User: The target is a cyanobacterial nucleotidyltransferase: MSSRTWKLRVRDILIAIESIRQRTSGLTYEAFSKNETLVDSILYKYVVIGEAARQIPEEIQKLAPDVPWRLMNDIRNVIAHEYFQVRLDIVWQGIHEELPLLVEPLQHLLESEAED

The starting design is a 63-residue minibinder: RSELLAEMEEEFQEFLRESEEELEELAAETGDPDSPEVRRVRSVRRSFARFFRGLLEYLLDNQ

Predicted starting complex, target first:
């Protein structure tokens, strides 16, 4: 598989994070937690993020050590396998505190390879 | 199910061990364990570790 495939996976992660931000913008936790369709959508995007991260080769992952690549797949596993028991307040925390931390490192990863 | 959670906890402990080794390696390469780069990596990883620990411990406590 060519090196261009991992760039698609990085973009998949960034798109999912932005979609989560847009879908939850301006909401309270209460509004989020009561909207079953929105919750399902957000949980699915966590799964997308983790799966995309898993598919990125280790040699590329090392170029962005800020990103906790392995743990992103572990988060996906928890959500995918314990879907109905996942604590939504912790998922909500991740939307606002953890996922945004990934944006800049992933953008740098794409730019460093594309601009040379 | 409970076997899957045990596997996830084992994976989390391996992540913590690997992360510590990677941070030590980064600090050695930069020659400064308190450089902005090393501090950012440590901070992000600790934030995600706390997040994941929260997800996992809740599920284990409700076994």
């Amino acid at each position: 598989m060519s090196s261009r495939t991992w760039k698609l996976r990085v973009r998949d992660i960034l798109i999912a994070i932005e979609s989560i931000r847009q879908r939850t913008s301006g909401l309270t936790y209460e509004a989020f937690s009561k909207n079953e369709t929105l919750v399902d959508s957000i949980l699915y995007k966590y799964v997308v993020i983790g799966e995309a991260a898993r598919q990125i080769p280790e040699e590329i992952q090392k170029l962005a050590p800020d990103v906790p690549w392995r743990l992103m797949n572990d988060i996906r596993n928890v959500i995918a396998h314990e879907y109905f028991q996942v604590r939504l307040d912790i998922v909500w925390q991740g939307i606002h505190e953890e996922l945004p931390l990934l944006v800049e490192p992933l953008q740098h990863l794409l730019e460093s390879e594309a601009e040379d | 199910r409970s076997e899957l959670l045990a596997e996830m906890e084992e994976e989390f402990q391996e992540f913590l061990r690997e992360s510590e080794e990677e941070l030590e390696e980064l600090a050695a390469e930069t020659g400064d364990p308190d450089s902005p780069e090393v501090r950012r990596v440590r901070s992000v990883r600790r934030s995600f570790a706390r997040f994941f620990r929260g997800l996992l411990e809740y599920l284990l406590d409700n076994q």

Where do they meet?

Reply: All structures and binding outcomes here are computed predictions, with nothing measured in an experiment. The binder lays two helices across a mostly helical site. Binder F12 and F15 in helix 1, and F48, F51, F52 and L55 in helix 2, cover a hydrophobic patch that includes target P68, L71, I75, V78, I90, L101 and L102. Around it lie charged target residues such as D66, R70, D74, E82 and E98. The starting design is the first running best.

User: In the binder, M8 in helix 1 touches target N77 and V78, and F52 in helix 2 touches target L71, D74, I75 and V78. Is the M8W, F52P mutant predicted to be better, worse or tied?

Reply: Far worse, with no reliable placement on the target, so the starting design stays. Proline probably disrupts helix 2 while removing a central ring, though the bulky tryptophan may also contribute.

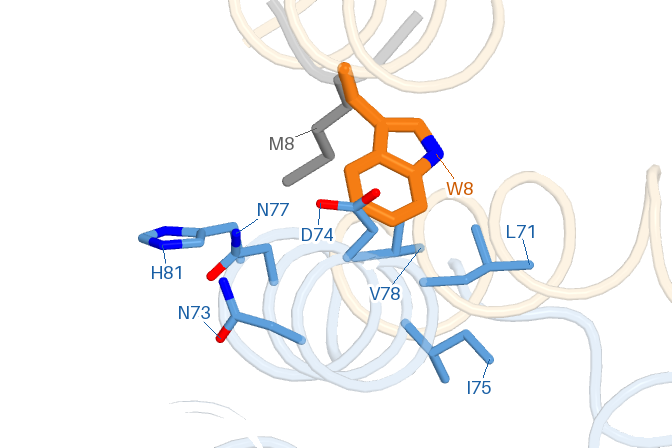
M8W is overlaid on the earlier pose near target N77 and V78, with the old side chain gray, the new one orange and target residues blue. These views use one predicted model apiece and draw its polar contacts as dashes; some don't hold up in repeat predictions, and the text doesn't count them.

User: In binder helix 2, R40 forms a salt bridge with target D66, and V41 rests on target P65 and D66. Which label fits the prediction for R40A with V41Y: beneficial, detrimental or neutral?

Reply: Strongly detrimental. The binder finds no dependable pose. Losing the salt bridge or crowding the target loop with tyrosine could each explain it.

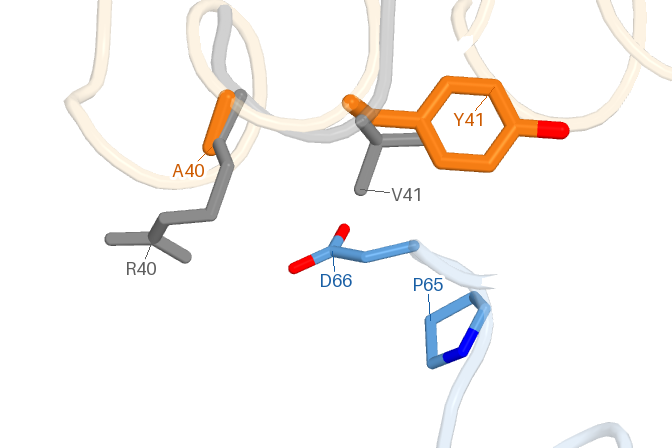
R40A and V41Y are shown beside target P65 and D66.

User: Binder E11, in helix 1, sits near target D74, another negative charge. After E11R, is the binder expected to attach better?

Reply: Yes, it is predicted to attach better, and this mutant becomes the running best. The arginine forms a salt bridge with target D74. Turning repulsion into attraction apparently outweighs the cost of sitting near the positive target R70.

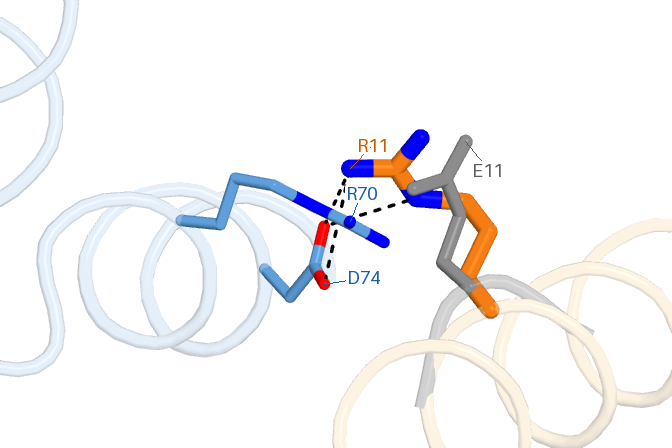
E11R is shown with target R70 and D74.

User: F52W enlarges the binder ring that lies against target L71, D74, I75 and V78. How would you tag its prediction: better, worse or tie?

Reply: Worse, by a wide margin, and no convincing complex emerges. Tryptophan is still aromatic, so the likely trouble is fitting its double ring into a space suited to phenylalanine.

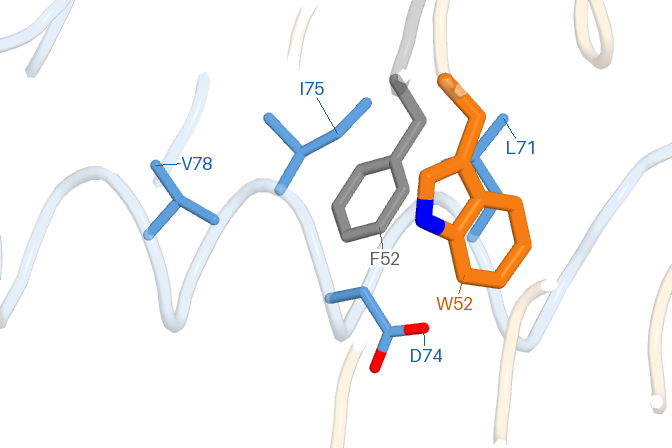
F52W is shown among target L71, D74, I75 and V78.

User: Binder R1, at the chain's start, now only grazes target E82, while binder F48 nestles among target P68, I75, E98, L101 and L102. What label does the prediction give R1K with F48Q?

Reply: Highly detrimental, leaving the binder's position uncertain. Replacing a well-packed ring with a polar amide seems the likelier cause, but this pair does not separate the two swaps.

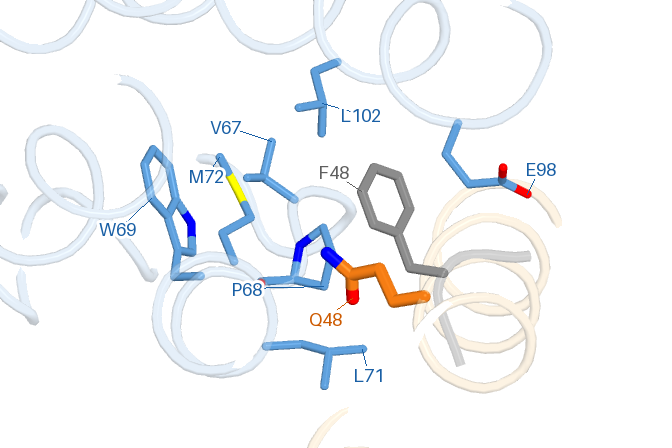
F48Q is overlaid on the earlier pose near target P68, L71, E98 and L102.

User: R1Y changes that same first residue, and L59M changes a leucine late in binder helix 2 that touches target E82 and Q85. Together, do they improve predicted attachment?

Reply: No, the binder is expected to attach less well. The tyrosine makes no lasting contact, and the methionine touches target V78 and E82 but leaves Q85. Binder L5 also loses its contact with target E82, so this end of the interface may be loosening.

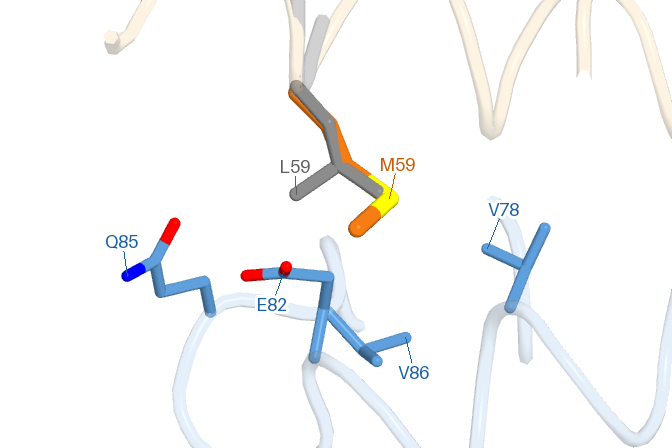
L59M is shown with target V78, E82, Q85 and V86.

User: F48I puts a branched hydrophobic side chain where the binder's ring meets target P68, I75, E98, L101 and L102. Is the forecast better, worse or a tie?

Reply: Much worse, with no trustworthy pose. Hydrophobicity alone seems insufficient here: isoleucine probably lacks the reach and broad face needed to span these residues.

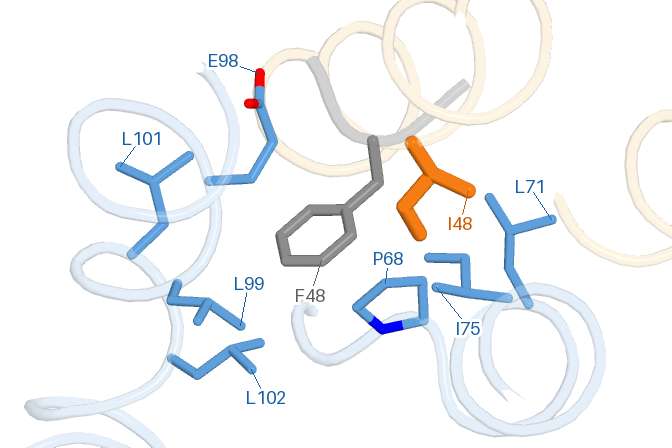
F48I is overlaid on the earlier pose among target P68, I75, E98, L101 and L102.

User: Binder M8 now rests on target V78, and binder G54, in helix 2, just brushes target I90. Is M8Q with G54R computed to be beneficial, detrimental or neutral?

Reply: Beneficial, and both swaps join E11R in the running best. The glutamine keeps the contact with target V78. The arginine forms a salt bridge with target D89, lies against target I90 and Q93, and hydrogen-bonds to the latter, despite the nearby positive target R87. Binder L55 gains target V78, while binder F51 loses target Y46. Reaching a polar rim that glycine cannot is a plausible reason, though neither swap is tested alone.

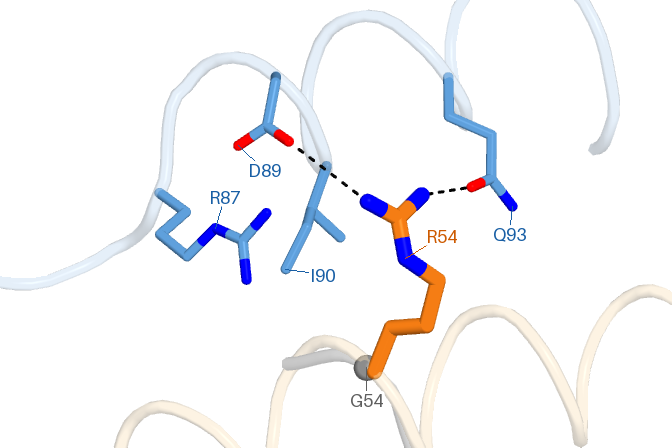
G54R is shown with target R87, D89, I90 and Q93.

User: Binder F15 covers target P68 and L71. Does the modelled binder hold on better after F15E?

Reply: No, its predicted hold is weaker. The glutamate forms a salt bridge with target R70, but sits near the negative target D74 and gives up both hydrophobic contacts. The new charge pair apparently cannot repay those costs.

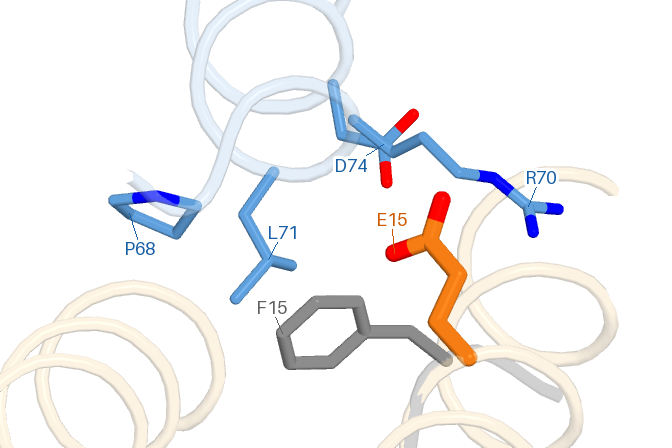
F15E is shown with target P68, R70, L71 and D74.

User: Binder E14, in helix 1, pairs with the charge of target R70, and binder L55 touches target V78 and I90. Which tag suits the prediction for E14Q with L55V?

Reply: Far worse. The glutamine still touches target R70 but without a salt bridge, and the shorter valine keeps only target V78. Binder L4, L5 and Q8 lose their packing, although binder Y58 gains contact with target Q85, including a backbone hydrogen bond. Either swap may be shifting how the helices sit.

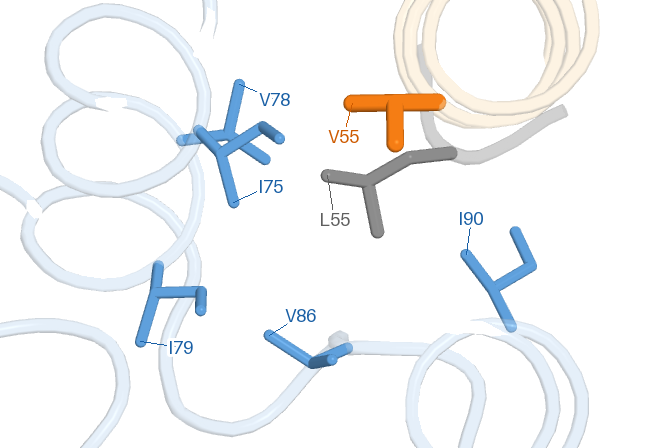
L55V is shown near target I75, V78 and I90.

User: F48W places a larger ring at the binder position facing target P68, I75, E98, L101 and L102. Is the expected effect beneficial, detrimental or neutral?

Reply: Neutral, so the running best keeps F48. The tryptophan adds target L71, M72 and L99 and a hydrogen bond to the backbone of target E98, but leaves target L101. Binder F51 regains target Y46, and binder F15 loses target P68. This pocket seems to need an aromatic ring and to accept either size, with no net reward for the extra contacts.

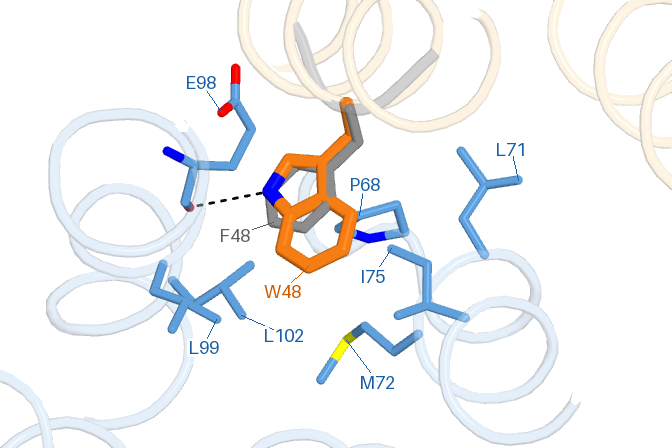
F48W is shown among target P68, L71, M72, I75, E98, L99 and L102.

User: In binder helix 1, Q8 leans on target V78 and F12 on target L71. Is attachment predicted to improve with Q8S and F12Y?

Reply: No, it is predicted to be much weaker. Both new side chains only skim those partners, though binder F51 picks up target Y46. Serine may be too short, and tyrosine's hydroxyl may suit the hydrophobic surface poorly; their shares are unknown.

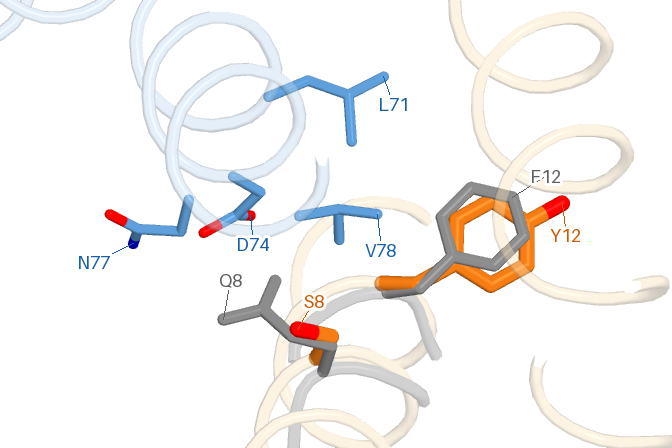
Q8S and F12Y are shown with target L71, D74, N77 and V78.

User: Binder R11 bridges to target D74 near target R70, and binder V44, in helix 2, touches target L101. Does the R11Q, V44A mutant come out better, worse or tied in the prediction?

Reply: Much worse. The glutamine hardly reaches target R70 and D74, and the alanine hardly reaches target D66 and L101. The lost salt bridge and the thinner packing could both matter.

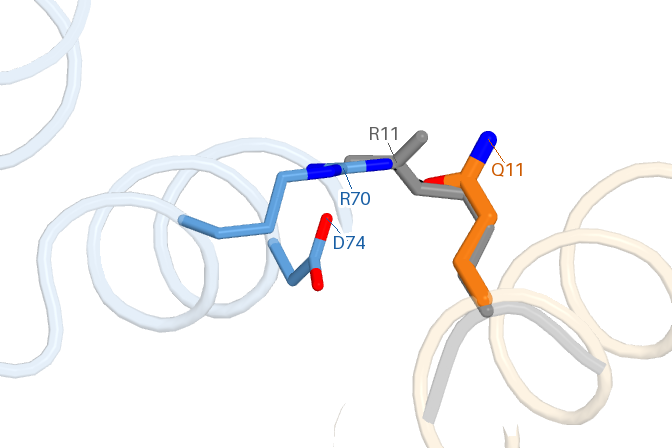
R11Q is shown beside target R70 and D74.

User: R11M alone replaces the binder's partner for target D74 with a long, uncharged side chain. What is its predicted label?

Reply: Strongly detrimental. Methionine makes only glancing contact with target D74. This suggests that arginine does more than remove the original glutamate's repulsion: its positive charge seems to matter in itself.

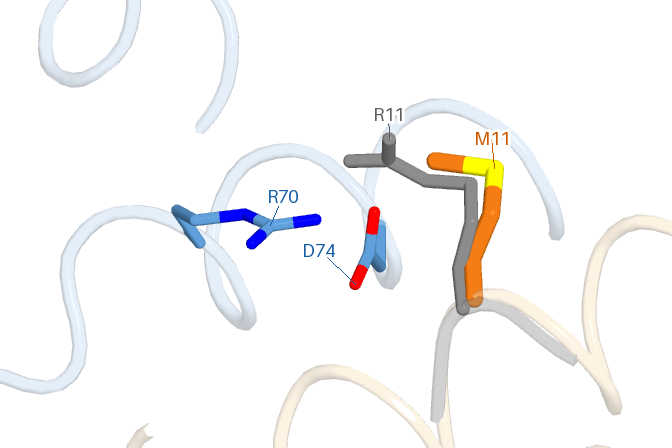
R11M is shown beside target R70 and D74.

User: Binder L4, in helix 1, touches target H81, and binder R45, in helix 2, hydrogen-bonds to the backbone of target P65. With L4H and R45H, is the binder expected to attach better?

Reply: Yes, predicted attachment improves, and both swaps enter the running best. Binder H4 stays against target H81. Binder H45 keeps the hydrogen bond and adds packing against target D66 and P68. Binder R11 and E14 also settle against target D74 and R70, respectively. A snugger fit at the target loop may explain the gain, but neither histidine can be credited alone.

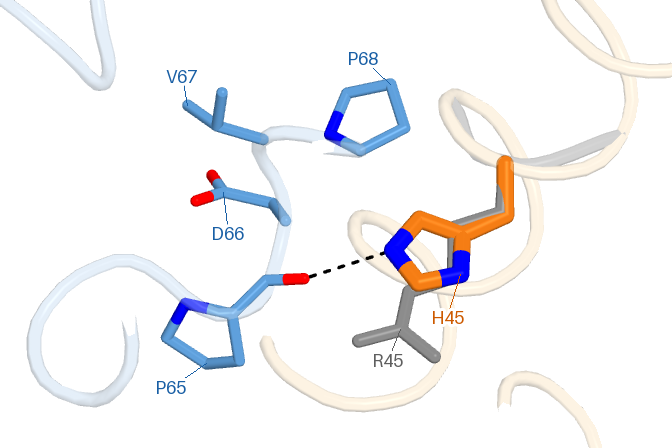
R45H is shown with target P65, D66, V67 and P68.

User: Binder N62, at the end of helix 2, has no consistent target contact. Is N62Q predicted to be better, worse or a tie?

Reply: A tie, so N62 stays. Glutamine finds no stable partner either, as seems reasonable for a mild swap outside the interface.

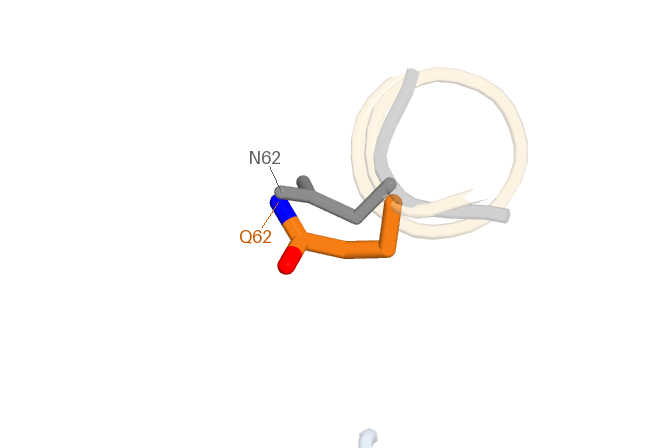
N62Q is shown with no target residue close enough to draw.

User: V44I adds one carbon to the binder side chain touching target L101. Is its computed effect beneficial, detrimental or neutral?

Reply: Neutral, and the swap is not kept. Isoleucine retains target L101 and also reaches target D66. There seems to be room for the extra carbon, but little to gain from placing it against a charged residue.

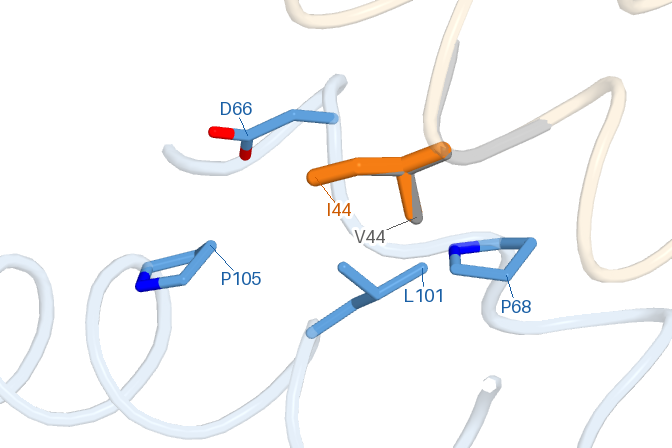
V44I is shown with target D66, P68, L101 and P105.

User: In binder helix 2, R40 pairs with target D66, and A49 lightly brushes target L71. Do R40V and A49G together strengthen predicted attachment?

Reply: No, predicted attachment is far poorer, and no clear pose remains. Valine cannot form the salt bridge, and glycine may destabilize the helix. Both mutants that remove binder R40 fare badly, which suggests it matters, but each carries a second swap.

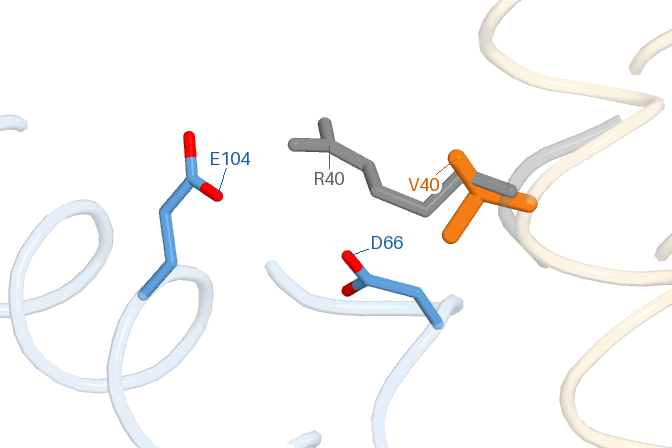
R40V is overlaid on the earlier pose near target D66 and E104.

User: F12L replaces the binder ring resting on target L71. Is the prediction better, worse or a tie?

Reply: Worse. Leucine scarcely reaches target L71, while binder E14 loses its packing against target R70 and binder L55 against target V78. The phenylalanine ring probably helps seat both helices.

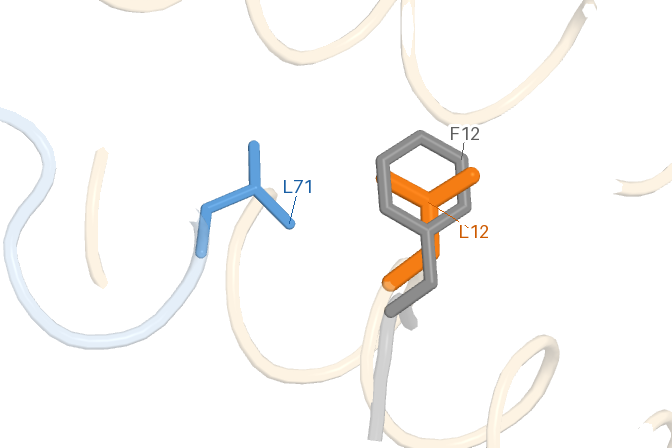
F12L is shown beside target L71.

User: Which design is best overall, and what does this target want from a binder?

Reply: The best carries L4H, M8Q, E11R, R45H and G54R. It is predicted to bind far better than the start, with a confidently modelled interface.

Its sequence is: RSEHLAEQEERFQEFLRESEEELEELAAETGDPDSPEVRRVRSVHRSFARFFRRLLEYLLDNQ

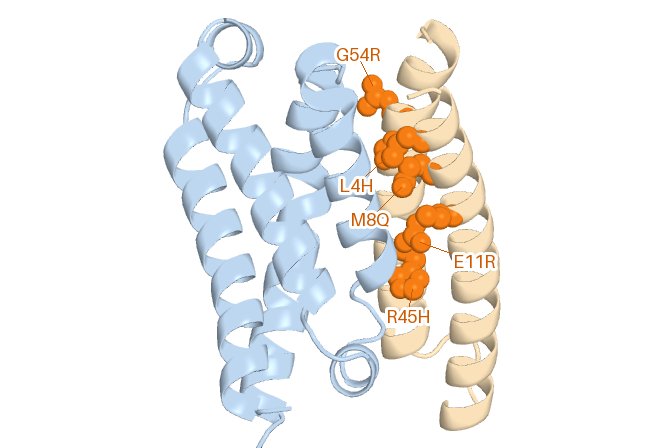
The final complex shows the target in pale blue and the binder in pale orange, with side chains that differ from the start as orange spheres.

The predictions favor an aromatic core on the binder. Position 48 takes phenylalanine or tryptophan against target P68, I75 and L102, while phenylalanine is preferred at binder 12, 15 and 52, around target L71. Binder F51, never swapped, and L55 extend this packing to target I90.

Around the core, they favor complementary charges, most clearly arginine at binder 11 facing target D74. Paired swaps give less certain support to binder E14 facing target R70, binder R40 facing target D66 and binder R54 facing target D89, as well as to histidines at binder 4 and 45.

They disfavor proline or tryptophan at binder 52, non-aromatic replacements at 12, 15 and 48, and an acidic or uncharged residue at 11. Shortening binder 8, 44 or 55, or putting glycine at 49, also looks risky, though each appears only alongside another swap.